User: How does an antibody grip a site made largely of loops, where charged side chains and exposed backbone lie beside greasy patches on a helix? The target is an AMP-binding enzyme from Pseudomonadota, possibly just one domain of it.

Target sequence: MFISGGENVYPAEIEAVVAGIAGVKEAATVGVADERWGEVGHLFWVAHPGASVACRHSGSSSRNLARYKTPKHFSRIDALPRNGAGKVLKIFLREMAATETVSE

Starting Fv, numbered sequentially along each chain: VH: QVQLQESGPGLVKPSQTLSLSCTVSGGSISSNADSLSWIRQYPGKGLEWIGYIVGGGLRLYNPSLKSRITISQHTSENQFSLKLNSVTVADTAVYYCARLHQPSLYDEKSFIWGQGTMVTVSS VL: QSVLTQPPSASGSPGQSVTISCTGTSSDIGDDDFFSWYQHHPGKAPKLIISEESKRLSGVPDRFSGSKSGNTASLTVSGLQAEDEAEYYCSSTTDSGIEVFGGGTKLTVL

Here is the predicted structure of the unmutated complex.
């Protein structure tokens, strides 16, 4: 959970909506710092082989989510970073997000 | 069949560096999809996570050991390694390596541990 | 850091069910509440049998089941067989990615 504009945002709800998009194999969402909202969602997603995906288009995601829940950032990666038990390591996703924000 | 095998010295003197290698056979290490871990088991006690390297370069170490640990991936040699500096008797344990190989989660062959190697720290 | 608490031993007769508990504090468990179970026969490699509280890995008999309530995970072994005699470890991962293990439970099949 992270807080965006004073509202609770649950990554699992975002991930469920994105998983329904054709060509998305899996996704994970982390909260990242934002000057306007306190935090906003940064979504990391893995494509099925050969897929072209609309996850880059925030408009597509917002059709099924309240505006404050819609991620502001989207990144495609080859595989989610996982530990030896298969848990997604959101600490590394947050580090990736911070690097992308700085290099903007 | 994919197997992991630990190798290294069985006896190390206090203050020395423990160096262990883990070799993957029957398969290969992915440069960007594997999680490669080191875990140890104290004599007659439970397991302790040492650290991992993920996606070929993302490292996280147990905070209690962090200053003494280096984990490295040697993809072309199908190996990864653990160095633990400045060992004491408290570092006496069975050391395991382990691998999660994506993309097939929940396949038993995707989550493999080695048989373990006993390391004794003694003067 | 707190250790995940497991009973040091458990036992049952062939055909019975045994449940092994694993209790942590909120500091030992990340926001995602992720528990895993490992089976370790002495002299062999440890084996992950259940991930994400209840997801059995392929090849793990369906008589092994996992669940979670609050900060307590449970592993249930039904229809006990002699081959189930082993040490069982739970594990969890903190929000910062630190893995923690329970002390282990030695399961004896009588």

Advisor: Polar groups buried on binding need partners to replace water, while the greasy patches need close-fitting cover. All the structures and binding effects here come from computation, not measurement. Each mutant is compared with the template, the best design so far.

User: What does heavy-chain R59K + light-chain E99D do? Arg59 grazes target Phe92, and Glu99 lies against target Asn83, hydrogen-bonding to it.

Advisor: This mutant ranks higher and becomes the template. Lys59 still grazes Phe92, and Asp99 keeps the hydrogen bond with less packing. A shorter side chain may hold that bond at a lower cost in flexibility, though either substitution could be responsible.

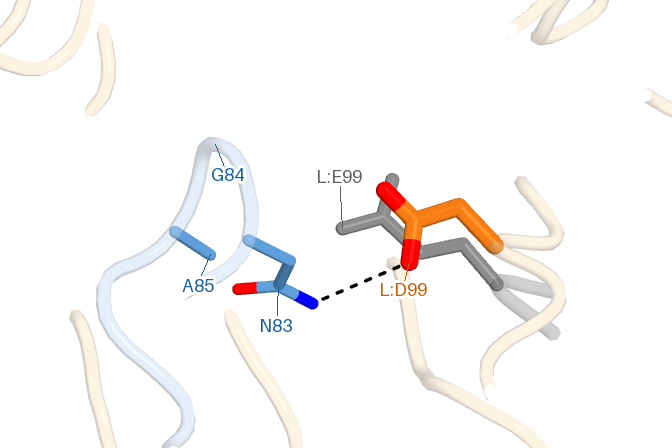
Light-chain E99D near target Asn83, with the old side chain gray, the new one orange and target residues blue. In every panel, a dashed line is a polar contact in that particular model; the description keeps to bonds found in a majority of the models.

User: And heavy-chain G56Y + light-chain F34Y? Gly56 has no lasting contact, while Phe34 covers target Ala85, Gly86 and Lys87.

Advisor: The ranking is about level, so the template stays. Tyr56 meets target Met96 and hydrogen-bonds to the Asp78 and Ala79 backbone, and Tyr34 bonds to the Ala85 backbone. Losses elsewhere, including light-chain Thr93's bond to target Lys87, may offset these gains.

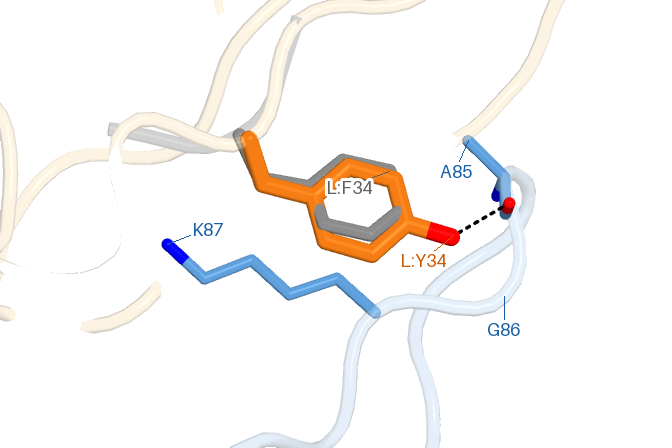
Light-chain F34Y beside target Ala85, Gly86 and Lys87.

User: What about heavy-chain Q102K + light-chain G97A? Gln102 hydrogen-bonds to the target's Leu80 backbone and rests on its Arg82; Gly97 brushes target Leu89.

Advisor: It is predicted to bind more weakly. Lys102 has no stable contact, and Ala97 only skims target Leu89 and Ile91. Replacing a bonded amide with a positive charge near Arg82 is the likely cost.

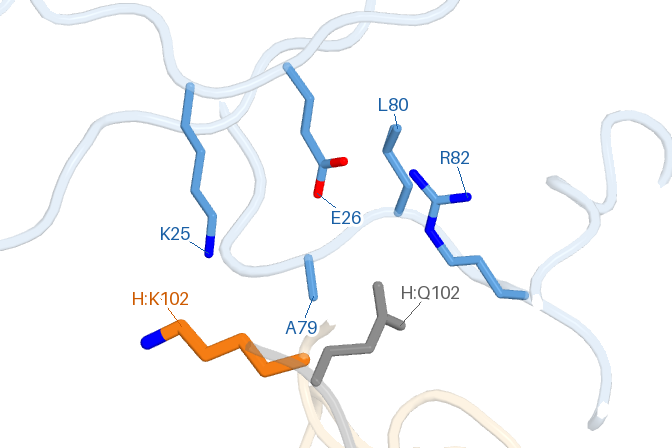
Heavy-chain Q102K near target Leu80 and Arg82.

User: Heavy-chain Ser104 makes no persistent contact, and light-chain Phe34 covers target Ala85 to Lys87. How does S104P + F34Y fare?

Advisor: The pair is predicted to be harmless but no improvement, and is not kept. Pro104 meets target Arg82 as heavy-chain Leu105 leaves it, apparently an even trade. Tyr34 lies against Lys87 alone.

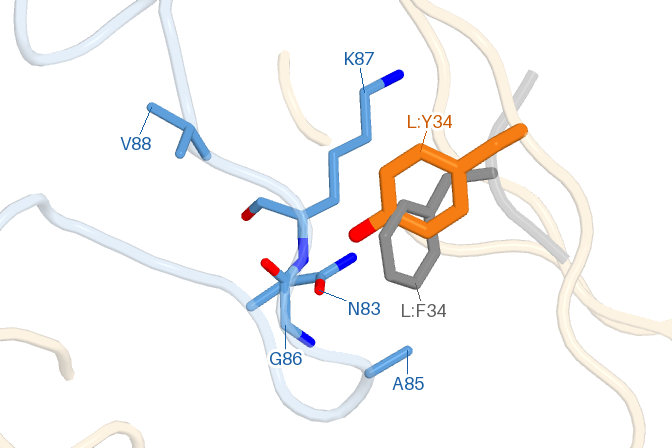
Light-chain F34Y with target Ala85 to Val88.

User: What of heavy-chain Y52M + L100Q? Tyr52 spans target Asn83, Leu89 and Phe92, and Leu100 leans on target Arg82.

Advisor: This ranks lower. Met52 loses Phe92, Gln100 shifts to target Gly84, and heavy-chain Gln102 loses its backbone bond. Both the aromatic contact and the nonpolar support for Arg82 may matter.

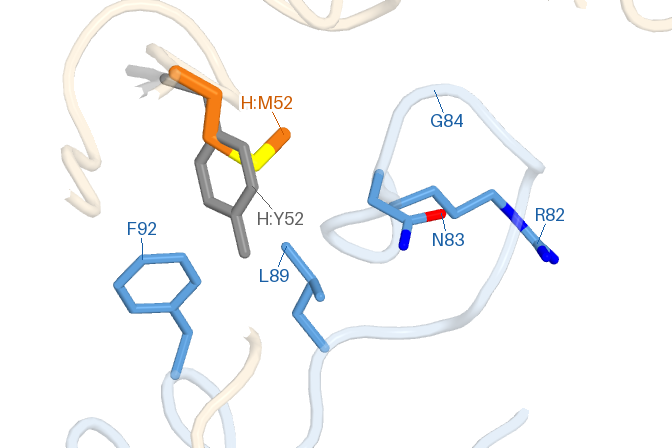
Heavy-chain Y52M near target Asn83, Leu89 and Phe92.

User: Consider heavy-chain A33S + S37G + F111G with light-chain D33E. Ala33 brushes target Ala79, Ser37 brushes Gly84, Phe111 covers Gly84 to Gly86, and Asp33 has no regular partner.

Advisor: The set is predicted to destabilize the complex. Neither new glycine holds a contact, while Ser33 and Glu33 only graze the target. Glycine-rich loops expose backbone that a flat ring can cover, so losing Phe111 is the chief suspect.

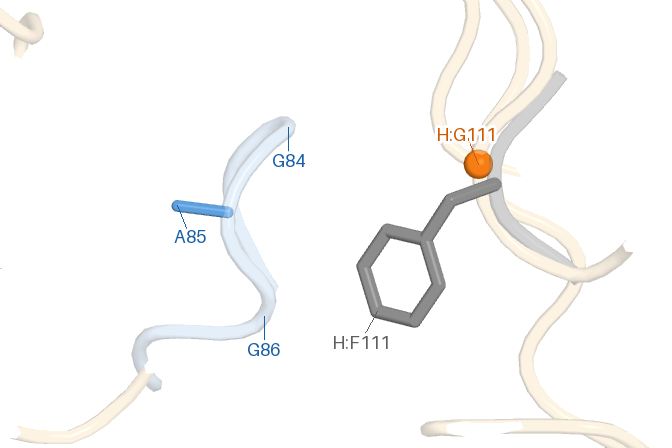
Heavy-chain F111G beside target Gly84, Ala85 and Gly86.

User: How about heavy-chain G55P + G56Y + L58M with light-chain F34Y? The glycines have no lasting contacts, Leu58 touches target Phe92, and Phe34 covers target Ala85 to Lys87.

Advisor: It is predicted to bind more tightly and becomes the template. Pro55 meets target Pro81; Tyr56 meets Ile77 and Met96 and bonds to the Asp78 backbone; Met58 spans Pro81, Phe92 and Met96. Tyr34 bonds to the Ala85 backbone, which light-chain Ser51 releases. The two tyrosines alone leave the ranking level, so Pro55 or Met58 probably contributes, perhaps by completing a nonpolar patch.

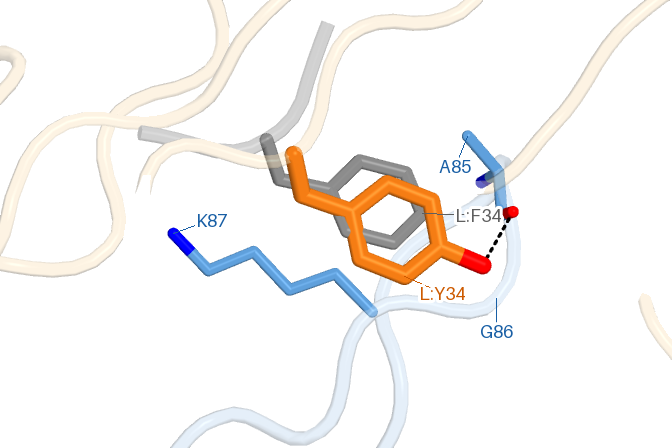
Light-chain F34Y alongside target Ala85, Gly86 and Lys87.

User: What happens with heavy-chain S37H + L105I? Ser37 just reaches target Gly84, and Leu105 now rests on target Pro49.

Advisor: This mutant is far less likely to bind, by the model. No reliable arrangement emerges, so its contacts are unknown. Histidine may crowd the Gly84 turn, though isoleucine's branching could also interfere.

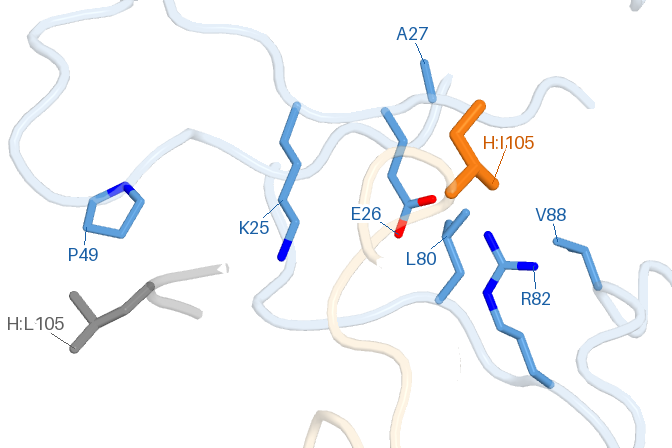
Heavy-chain L105I laid onto the earlier design's pose, near target Pro49 and Arg82.

User: And heavy-chain P55I + L100Y + L105Y with light-chain S36Y? In order, the old residues touch target Pro81, Arg82, Pro49 and, faintly, Ala85.

Advisor: It ranks far lower. Ile55 adds target Ala79, Tyr100 adds Gly84 and Gly86, Tyr105 adds Lys25 and His48, and Tyr36 presses on Ala85. However, heavy-chain Asn32 loses its bond to target Asp78. The extra bulk may disturb the fit despite widening the contact.

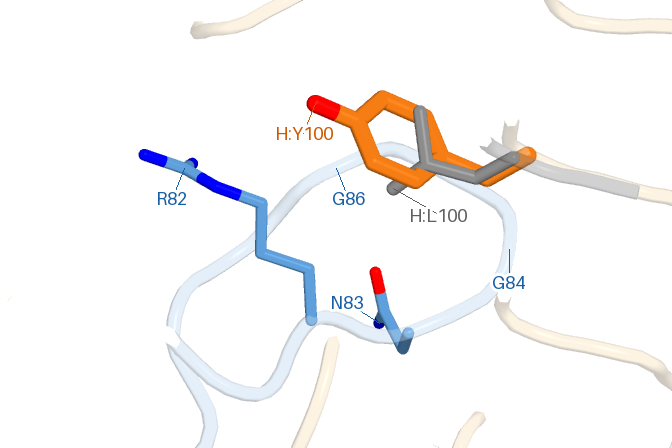
Heavy-chain L100Y near target Arg82, Gly84 and Gly86.

User: What about heavy-chain Y52F + K59R + L60V + Y106R? Tyr52 spans target Asn83, Leu89 and Phe92, Lys59 and Leu60 skim Phe92, and Tyr106's backbone bonds to target Lys25.

Advisor: Together they are predicted to be harmful. Phe52 loses Phe92 while Val60 gains it, and both arginines keep the old contacts. Tyrosine's hydroxyl may help position the ring, but these contacts give no clear explanation.

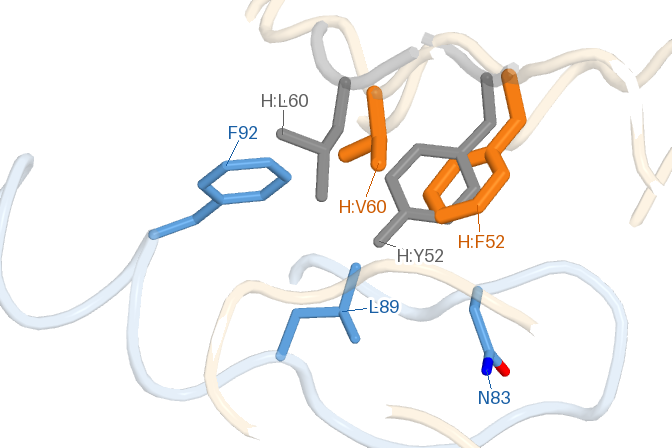
Heavy-chain Y52F + L60V with target Asn83, Leu89 and Phe92.

User: Heavy-chain Ser35 hydrogen-bonds to the target's Arg82 backbone, and light-chain Ser36 grazes target Ala85. What does S35Y + S36G do?

Advisor: It is predicted to bind much more weakly, with no dependable placement on the target. A tyrosine probably cannot fit where a short serine reaches the backbone, although the glycine may share the blame.

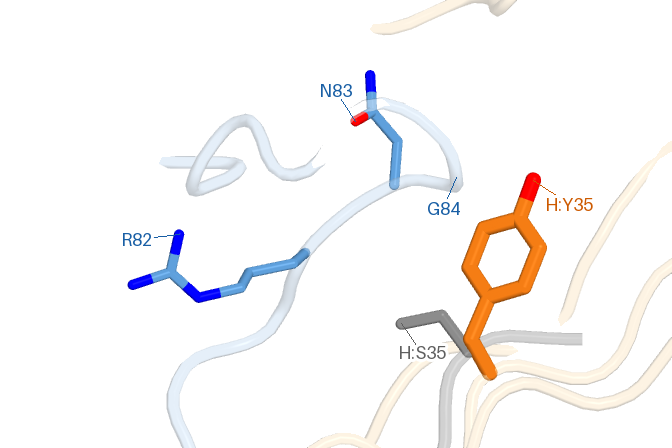
Heavy-chain S35Y near target Arg82, Asn83 and Gly84.

User: How does heavy-chain A33R + Y106S fare? Ala33 brushes target Ala79, and Tyr106 bonds through its backbone to target Lys25.

Advisor: The pair is predicted to stabilize the complex and becomes the template. Arg33 lies along target Asp78 and bonds to its backbone, while Ser106 keeps the Lys25 bond, which needs no ring. A positive charge beside an aspartate plausibly helps, but neither substitution is tested alone.

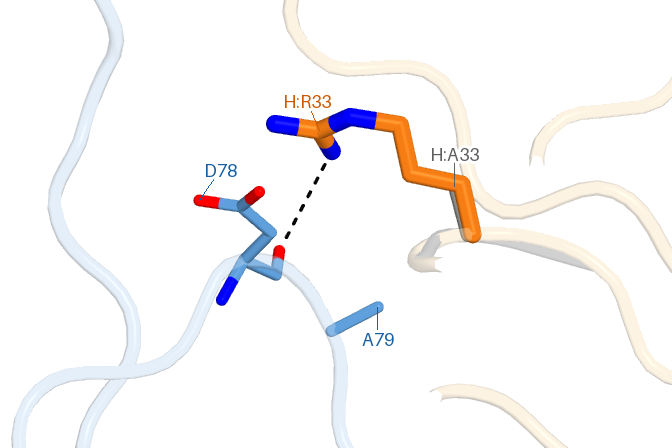
Heavy-chain A33R beside target Asp78 and Ala79.

User: And heavy-chain R33I + S37N? Arg33 holds target Asp78, and Ser37 sits lightly against target Gly84.

Advisor: That ranks much lower, and the model finds no convincing complex. Isoleucine cannot make arginine's side-chain hydrogen bond, and asparagine may be too large beside Gly84.

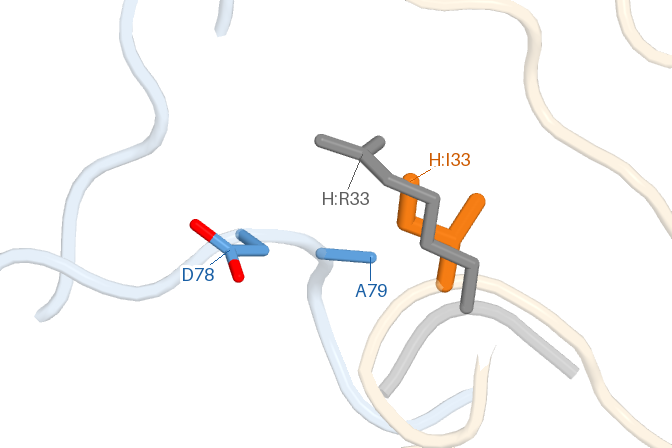
Heavy-chain R33I near target Asp78 and Ala79.

User: What of heavy-chain L105F + light-chain Y34F? Leu105 touches target Pro49; Tyr34 covers target Ala85 to Lys87 and bonds to the Ala85 backbone.

Advisor: Predicted binding is essentially unchanged, and the template stays. Phe105 only grazes Pro49. Phe34 covers the same loop while light-chain Ser51 resumes the Ala85 bond, suggesting that the hydroxyl is dispensable.

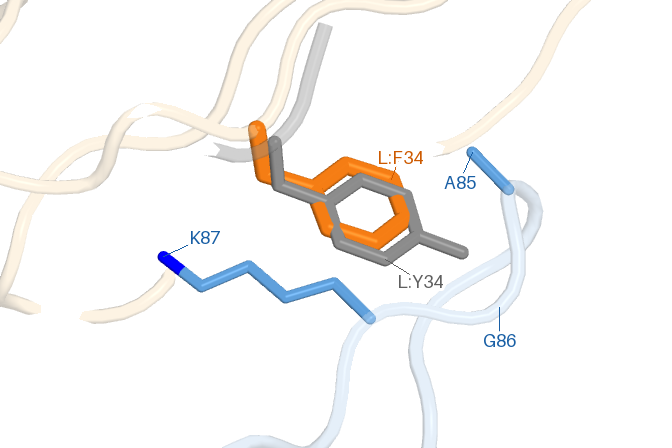
Light-chain Y34F beside target Ala85, Gly86 and Lys87.

User: Consider heavy-chain R33P + Y52H + F111Y with light-chain S36W. Arg33 holds target Asp78, Tyr52 spans Asn83, Leu89 and Phe92, Phe111 covers Gly84 to Gly86, and Ser36 skims Ala85.

Advisor: By the model, this is far less likely to bind, and no trustworthy structure results. Proline removes arginine's bond and tryptophan may crowd Ala85, but the causes cannot be separated.

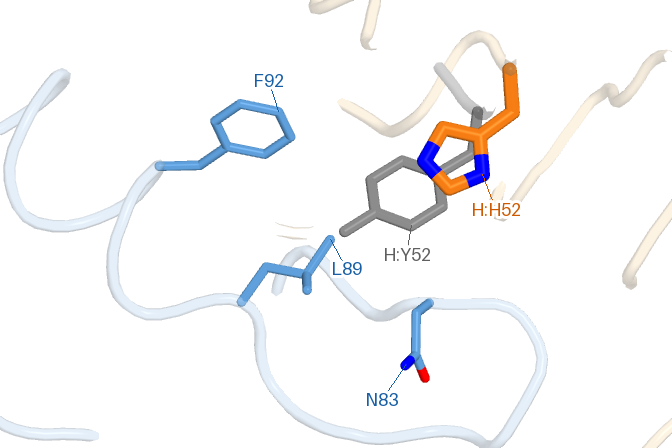
Heavy-chain Y52H near target Asn83, Leu89 and Phe92.

User: What about heavy-chain Y52R + L60F? Tyr52 lies across target Asn83, Leu89 and Phe92, the last of which Leu60 brushes.

Advisor: It is predicted to bind more weakly. Arg52 retains only Asn83, and light-chain Asp99 loses its bond to that residue. Phe60 reaches target Leu89 and Ile91, apparently too little to compensate for putting a charge on a greasy patch.

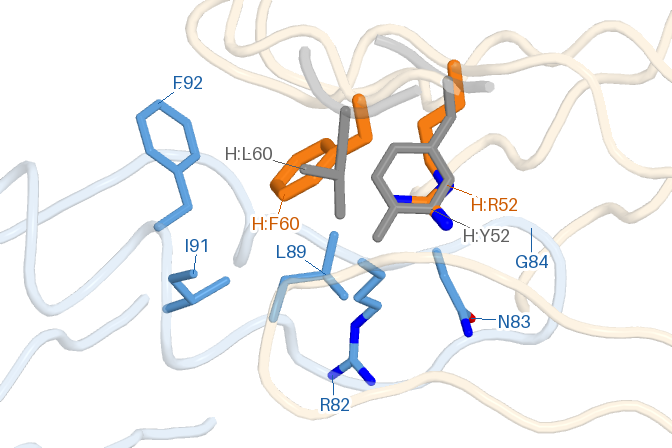
Heavy-chain Y52R + L60F with target Asn83, Leu89, Ile91 and Phe92.

User: Which design comes out best, and what does this target want?

Advisor: The best carries heavy-chain A33R + G55P + G56Y + L58M + R59K + Y106S and light-chain F34Y + E99D. It ranks far higher than the start, with moderate confidence in its predicted interface.

Its sequence: VH: QVQLQESGPGLVKPSQTLSLSCTVSGGSISSNRDSLSWIRQYPGKGLEWIGYIVPYGMKLYNPSLKSRITISQHTSENQFSLKLNSVTVADTAVYYCARLHQPSLSDEKSFIWGQGTMVTVSS VL: QSVLTQPPSASGSPGQSVTISCTGTSSDIGDDDYFSWYQHHPGKAPKLIISEESKRLSGVPDRFSGSKSGNTASLTVSGLQAEDEAEYYCSSTTDSGIDVFGGGTKLTVL

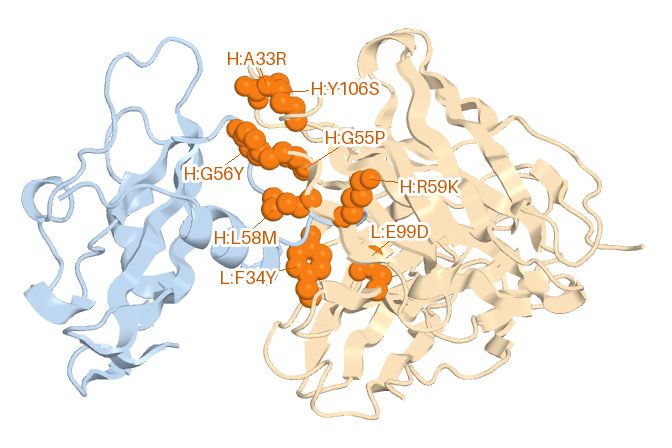
The final complex, target pale blue and binder pale orange, with side chains that differ from the start as orange spheres.

The predictions favor aromatic cover for the target's Gly84 to Lys87 loop, from heavy-chain Phe111 and either phenylalanine or tyrosine at light-chain position 34. Target Pro81, Leu89, Phe92 and Met96 suit the largely nonpolar group of heavy-chain Tyr52, Val54, Pro55, Tyr56 and Met58.

The favored polar partners are heavy-chain Asn32 and Arg33 for target Asp78, heavy-chain Ser35 and Gln102 for the backbone at Arg82 and Leu80, and light-chain Thr93 and Asp99 for Asn83. Heavy-chain Leu100 supports target Arg82.

The predictions argue against replacing heavy-chain Tyr52 or Leu100, placing lysine at heavy-chain position 102, or enlarging the serines at heavy-chain positions 35 and 37 and light-chain position 36. Since these substitutions all come in combinations, each warning remains an inference.